The target was an AAA family ATPase from Mailhella massiliensis.

Target sequence: MKNLIFINGPMGVGKTSVCTELLPLISPAAFLDGDWCWTMSPFVVNAETRAMVLDNIAHVLNGFLRCSAYRSVLFCWVMQYRSIVDDVLARLAMDGVNFTLITLTASPEVLETRIMADVARRVRSPGVLTRSLERLPLYAGMESVKIDTGALTAGEVARSIAAMIKK

Starting nanobody, numbered sequentially along the chain: EVQLVESGGGVVQPGGSLRLSCAASGSISRIYVMAWYRQAPGKQRELVALITSDGSIESADSVKGRFTISRVNAKDTVYLQMNSLRPEDTALYYCYMIARPRGKALEYWGQGTLVTVSS

Folding the sequences together gives this model.
Amino acid sequence: MKNLIFINGPMGVGKTSVCTELLPLISPAAFLDGDWCWTMSPFVVNAETRAMVLDNIAHVLNGFLRCSAYRSVLFCWVMQYRSIVDDVLARLAMDGVNFTLITLTASPEVLETRIMADVARRVRSPGVLTRSLERLPLYAGMESVKIDTGALTAGEVARSIAAMIKK
Amino acid sequence: EVQLVESGGGVVQPGGSLRLSCAASGSISRIYVMAWYRQAPGKQRELVALITSDGSIESADSVKGRFTISRVNAKDTVYLQMNSLRPEDTALYYCYMIARPRGKALEYWGQGTLVTVSS
Repeated sequence: MKNLIFINGPMGVGKTSVCTELLPLISPAAFLDGDWCWTMSPFVVNAETRAMVLDNIAHVLNGFLRCSAYRSVLFCWVMQYRSIVDDVLARLAMDGVNFTLITLTASPEVLETRIMADVARRVRSPGVLTRSLERLPLYAGMESVKIDTGALTAGEVARSIAAMIKK
Repeated sequence: EVQLVESGGGVVQPGGSLRLSCAASGSISRIYVMAWYRQAPGKQRELVALITSDGSIESADSVKGRFTISRVNAKDTVYLQMNSLRPEDTALYYCYMIARPRGKALEYWGQGTLVTVSS
């Protein structure tokens, strides 16, 4: 049986950092960040590009799920709506797969601190803060395992997830 | 210190209506989002509806078409109109806001108002 783990949460919560720390802890495993499928120039968002990206995500994840080298498949993306999670899952070969959705949470103050540090380093645009805070309530209501990251490092969060998966 | 105060809860028969309101005890500026959550006994708290600063609305599928969130633009007041109430809507309803009144993003919770739907 394989494990499929989705990590979602608001922009700036540290999803990719957590997944990077988690990957060696759940070896043998493969990891996809959904944002890697949005690496284009120019950046164009419309119905066609959204459909293309979803198809590409599903193609990569299915490759990982079919490959016998990996027991765990890790995917992170914002996924602020359950329908996005369901759209991805509907495209996946789920036979013999144990699925877990884990939502990383943080207080508005913690998110502000993290995002503003990223803005100061010029790795995020200033508009991300408003968008992240407006969407924060969507995650609390989602059917998922919640992990509050406010007082934890990415490594501590990753270790908590790894312990949960190994049970 | 600013607190959110809910009102409008009570006991109502199935099919009935209630209107919840929520106001701040003081002035809150720079509100990003206002929301209603609910928590039934023995269940996790869940989002009912939200309204963003630009007026965008999201509602839980379980309440779509029956509940309407709204706000008064000049006030720190949010409403939840609940129609066609069902026994499964019985819960403690919480008001929630995220705002930046003094240069820090802060979350605010109300203490809750009870809604009981029973015959």

Every structure and effect on binding here was a computational prediction, not a measurement.

## Variant 1: R30I and I98L

For this binder, R30I with I98L was predicted to hinder binding. Position 30 in CDR1 made no steady contact either way. In CDR3, leucine at 98 kept the target's P108 but traded L136 for L133, while the binder's Y37 lost A140 and its A105 stopped packing against E112. The starting design remained the incumbent.

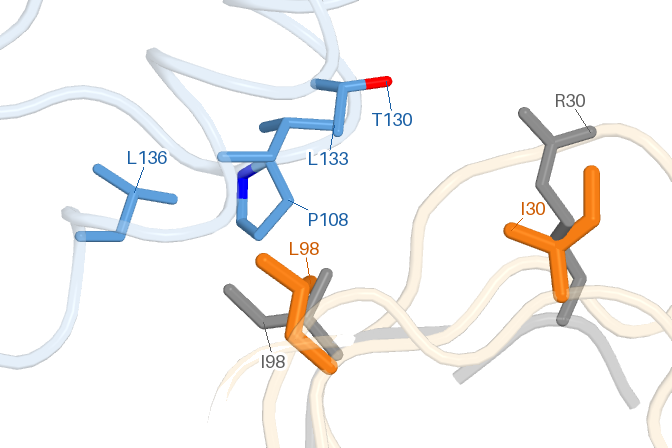
R30I and I98L near the target's P108, T130, L133 and L136, with old side chains gray, new ones orange and target residues blue. Dashes in these pictures mark polar contacts in a single prediction; the text goes by what most predictions agree on, which may be fewer bonds.

## Variant 2: Y32R and L106K

Y32R with L106K was likely a major setback. Y32 in CDR1 had rested against the target's T130 and L133. The nanobody now docked differently, with arginine touching M116 and forming a salt bridge to E112. In CDR3, position 106 lost its faint contact with P108 and E109.

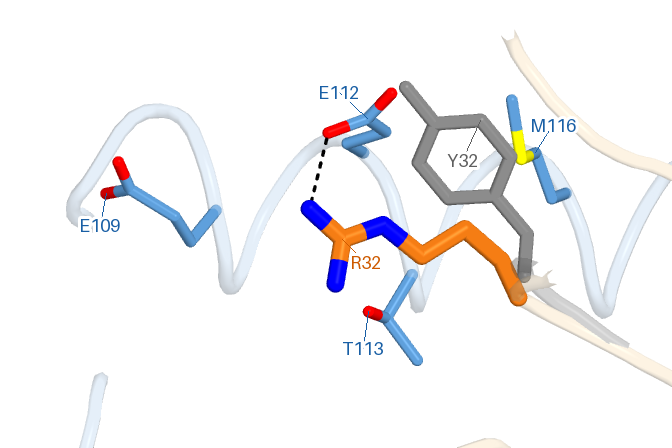
Y32R near the target's E112 and M116, with the old binder laid onto the new pose.

## Variant 3: Y32F and I98F

It would seem that Y32F with I98F left predicted affinity far lower. No reliable complex emerged. One substitution removed a hydroxyl near the target's T130, and the other put a bulky ring where isoleucine had met P108 and L136. Either could have been responsible.

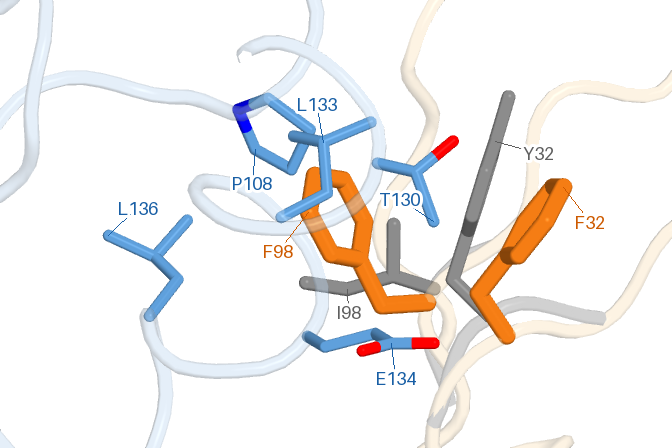
Y32F and I98F on the earlier pose, near the target's P108, T130, L133 and L136.

## Variant 4: Y96F and G103Y

Here's what Y96F with G103Y did in the prediction: it lowered affinity sharply. Y96 had packed against the target's P137, and G103 had grazed E112. Losing a hydroxyl or a flexible glycine might have unsettled CDR3, but the pose was too uncertain to tell.

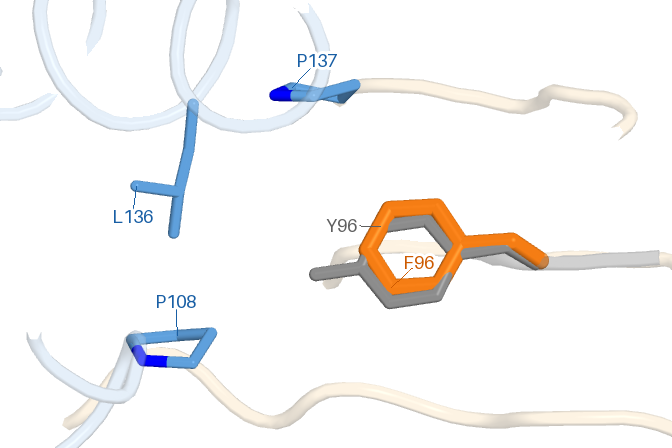
Y96F on the earlier pose, near the target's P108, L136 and P137.

## Variant 5: S53R and A105D

For this binder, S53R with A105D was expected to hinder binding severely, and its placement was uncertain. S53 in CDR2 had hydrogen-bonded to the target's E134. A105 in CDR3 had packed against P108 and E112, its backbone bonding to E109 and E112. Arginine may have been too large, or aspartate repelled by those glutamates.

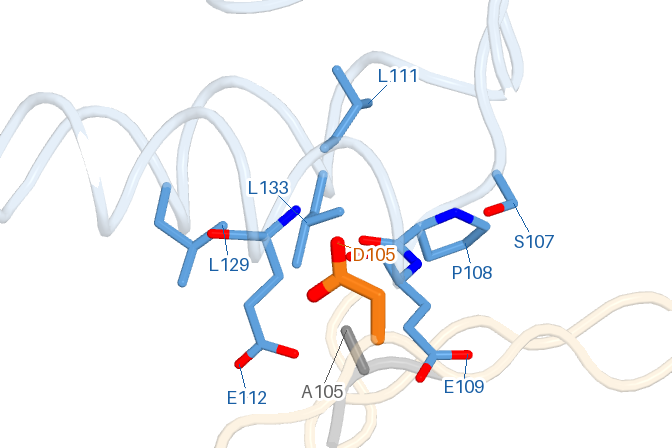
A105D on the earlier pose, near the target's P108, E109 and E112.

## Variant 6: Y32R

Y32R alone was likely a serious setback, with no dependable pose. Arginine was therefore damaging even without L106K. A flexible, charged side chain was presumably a poor replacement for a ring lying against the target's T130 and L133.

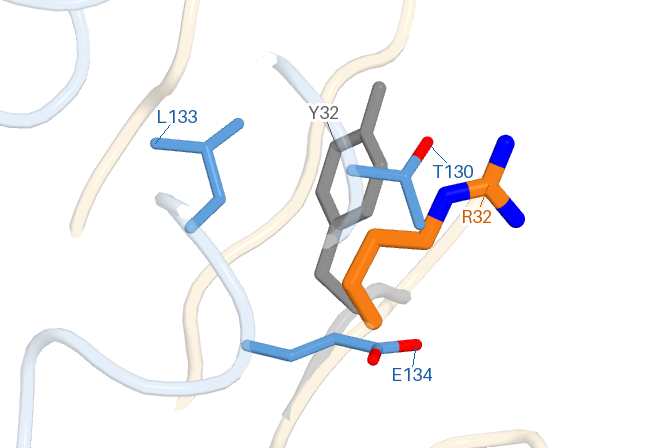
Y32R on the earlier pose, near the target's T130, L133 and E134.

## Variant 7: V33Y

It would seem that V33Y left computed affinity much lower. This CDR1 valine had fitted against the target's E134 and P137, whereas tyrosine yielded no convincing complex. The space there was probably too tight for a ring.

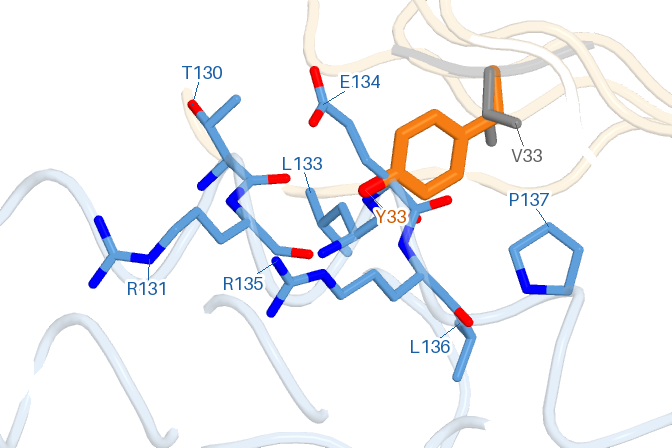
V33Y on the earlier pose, near the target's E134 and P137.

## Variant 8: L50K

Here's what L50K did: it kept predicted affinity about unchanged. Like leucine, lysine at this CDR2 position packed against the target's P137 and L138, plausibly through its hydrocarbon stem. The binder's S53 lost its hydrogen bond to E134, and the substitution was not kept.

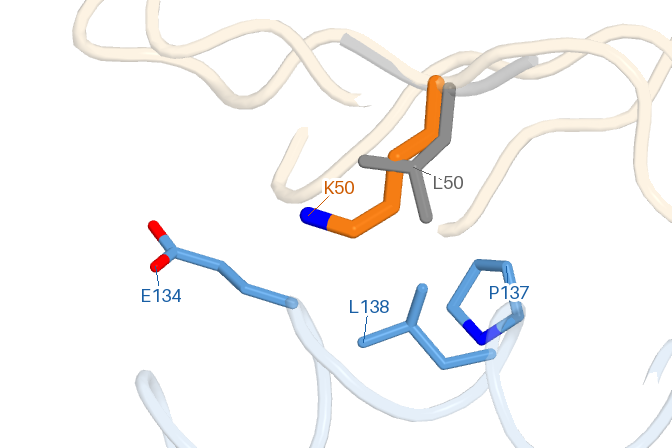
L50K beside the target's E134, P137 and L138.

## Variant 9: S53D and E107D

For this binder, S53D with E107D was predicted to hinder binding badly. No trustworthy pose remained. Aspartate at 53 would have faced the target's like-charged E134, while shortening E107 in CDR3 could have withdrawn it from P108.

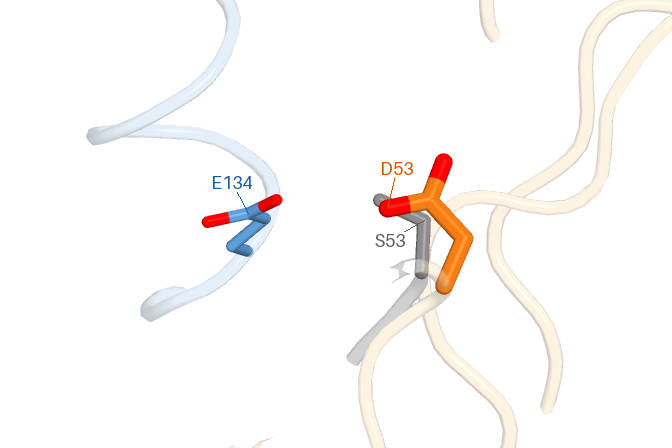
S53D on the earlier pose, beside the target's E134.

## Variant 10: A35M and S53K

A35M with S53K was likely a large setback, leaving the docking unresolved. A35 in CDR1 had only brushed the target's P137, and methionine may have crowded it. Lysine offered a charge complementary to E134, but was much longer than the serine that had bonded there.

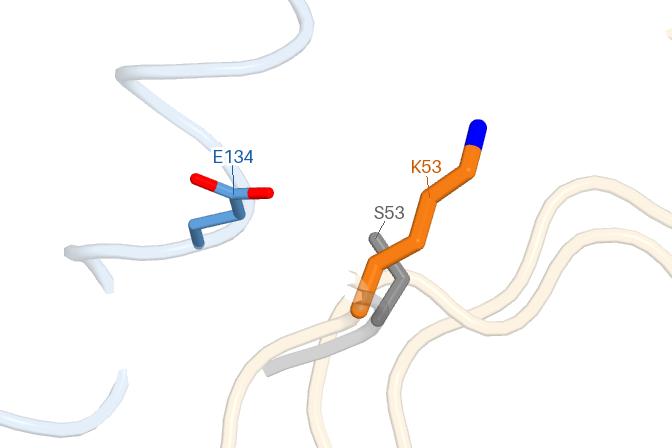
S53K beside the target's E134.

## Variant 11: R30I

It would seem that R30I alone left predicted affinity higher, and it became the incumbent. Neither residue touched the target steadily, and the binder's A105 stopped packing against E112, so the contacts did not explain the gain. The result did implicate I98L in the first variant's decline.

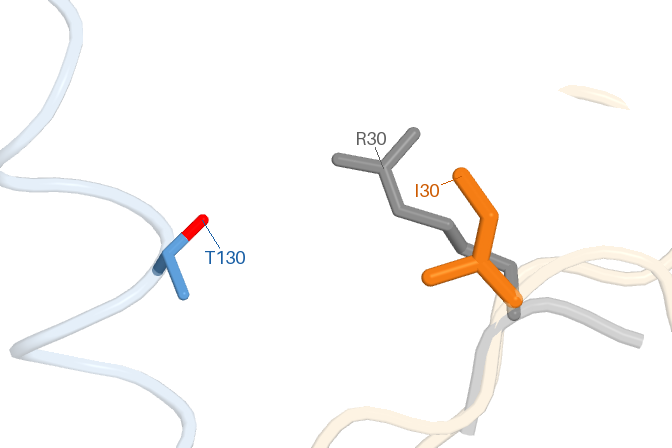
R30I near the target's T130.

## Variant 12: S56E and I98V

Here's what S56E with I98V did to the incumbent: it left expected affinity about level. Position 56 in CDR2 went from no steady contact to grazing the target's R135. Valine at 98 kept P108 and exchanged L136 for L133, while the binder's A35 settled against P137. The pair was not carried forward.

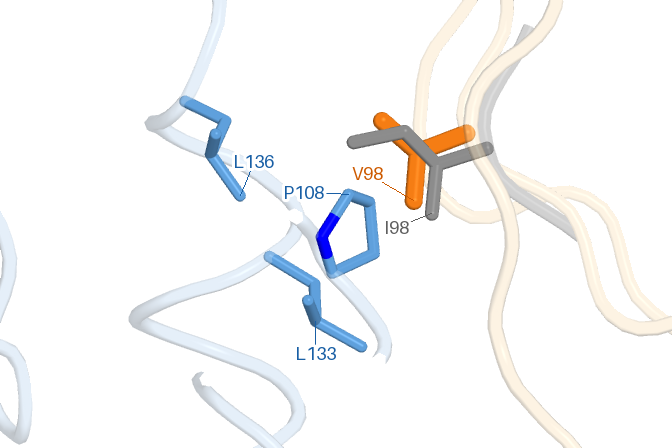
I98V near the target's P108, L133 and L136.

## Variant 13: L50F and A105P

For this binder, L50F with A105P was predicted to help binding. Phenylalanine kept the target's L138 but lost P137. Proline gave up alanine's backbone hydrogen bonds, yet extended its packing from P108 to E109, E112 and L133, and may have stiffened CDR3. The binder's E58 also gained a salt bridge to R135. Both substitutions entered the incumbent, their contributions unseparated.

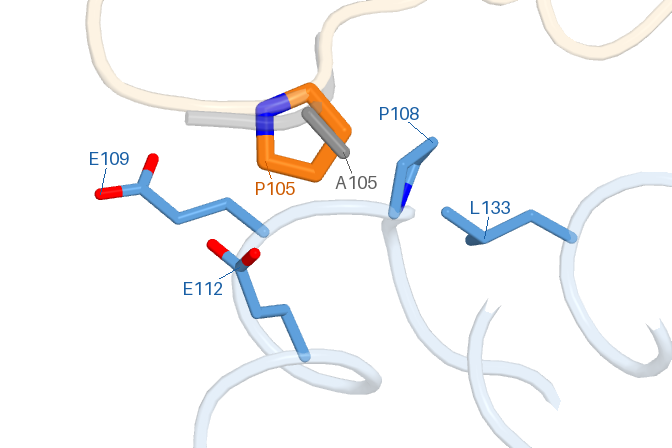
A105P against the target's P108, E109, E112 and L133.

## Variant 14: I98T and G103R

I98T with G103R was likely a steep setback. In a shifted pose, threonine met the target's M116 in place of P108 and L136, and arginine lost glycine's light touch on E112. A polar residue at a hydrophobic contact, or the loss of glycine's flexibility, could have explained it.

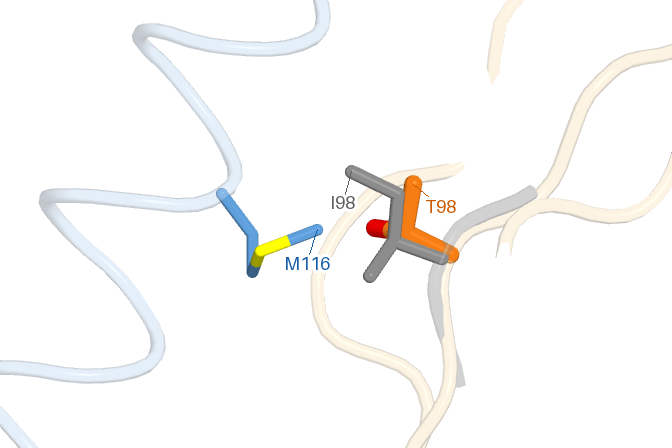
I98T near the target's M116, with the old binder laid onto the new pose.

## Variant 15: V33I

It would seem that V33I left modelled affinity far lower. Isoleucine still touched the target's E134 and P137, but the binder's E58 lost its salt bridge to R135, its Y96 lost P137, and its P105 stopped packing against E109. Together with V33Y, this suggested that even one extra carbon here could disturb the wider interface.

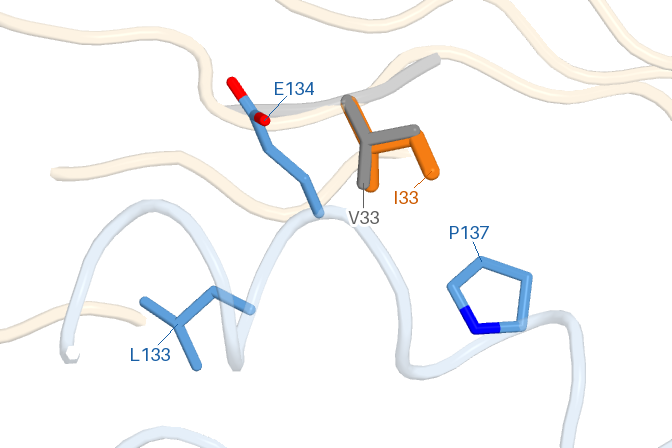
V33I against the target's L133, E134 and P137.

## Variant 16: I98V and P101Y

Here's what I98V with P101Y did: it raised predicted affinity, giving a new incumbent. Valine kept the target's P108 and released L136, while position 101 in CDR3 had no steady contact before or after. Elsewhere, the binder's Y37 reached G141, its F50 reached P137, and its P105 formed a backbone hydrogen bond with E109. The loop may have seated better, though neither substitution was tested alone.

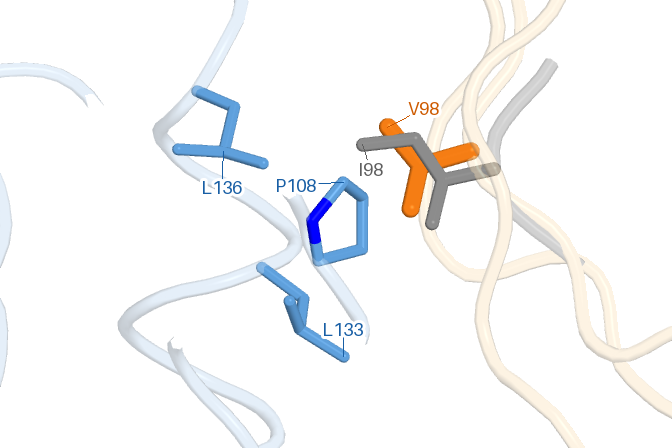
I98V near the target's P108, L133 and L136.

## Variant 17: Y32I and P105K

For this binder, Y32I with P105K was expected to hinder binding. Isoleucine kept the target's L133 but traded T130 for E134. Lysine merely skimmed E109, surrendering proline's packing and backbone bond. The binder's L106 picked up P108 and E109, but its K104 lost its salt bridge to E109. The incumbent stood.

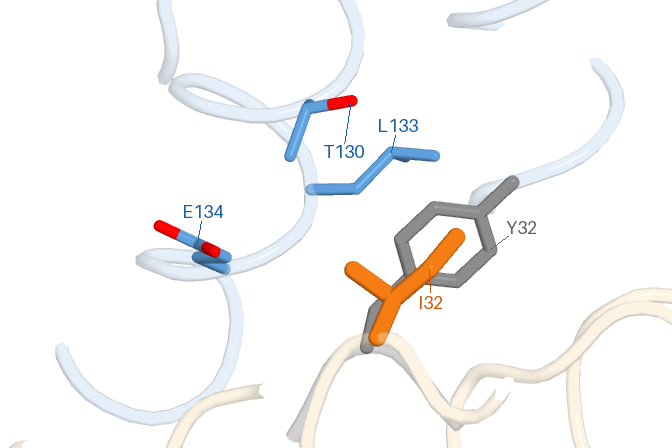
Y32I near the target's T130, L133 and E134.

## The resulting design

The best design overall was variant 16, carrying R30I, L50F, I98V, P101Y and A105P. Its modelled interface was confident, and its predicted binding was far better than at the start.

Final sequence: EVQLVESGGGVVQPGGSLRLSCAASGSISIIYVMAWYRQAPGKQRELVAFITSDGSIESADSVKGRFTISRVNAKDTVYLQMNSLRPEDTALYYCYMVARYRGKPLEYWGQGTLVTVSS

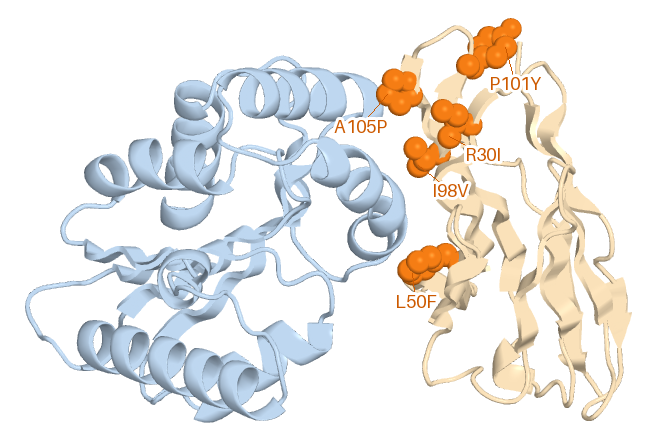
The final complex, with the target pale blue, the binder pale orange and side chains that differ from the start as orange spheres.

## What the target wanted

The predictions favored close packing around the target's P137 and L138, supplied by the binder's V33, A35, Y37, L47, F50 and Y96. Framework residue Y37 also hydrogen-bonded to the backbone of P137. Position 33 needed to stay small, since both larger residues fared much worse, whereas position 50 accepted leucine, lysine or phenylalanine.

Beside that patch, they favored the binder's Y32 against the target's T130 and L133, its small, polar S53 bonding to E134, and its E58 bonding to Y81. Arginine at 32 was harmful on its own. Every other replacement at 32 and every charged residue at 53 also accompanied a decline, though always with a second substitution.

At the target's P108, E109 and E112, the predictions favored isoleucine or valine at binder position 98 and a compact residue at 105, with proline in the best design. The binder's R100 and K104 supplied salt bridges to E112 and E109. Variants with leucine, phenylalanine or threonine at 98, a charge at 105, or a large residue replacing G103 all fared worse, again in pairs. Finally, isoleucine was favored over arginine at 30 without any steady contact, so positions outside the interface also deserved attention.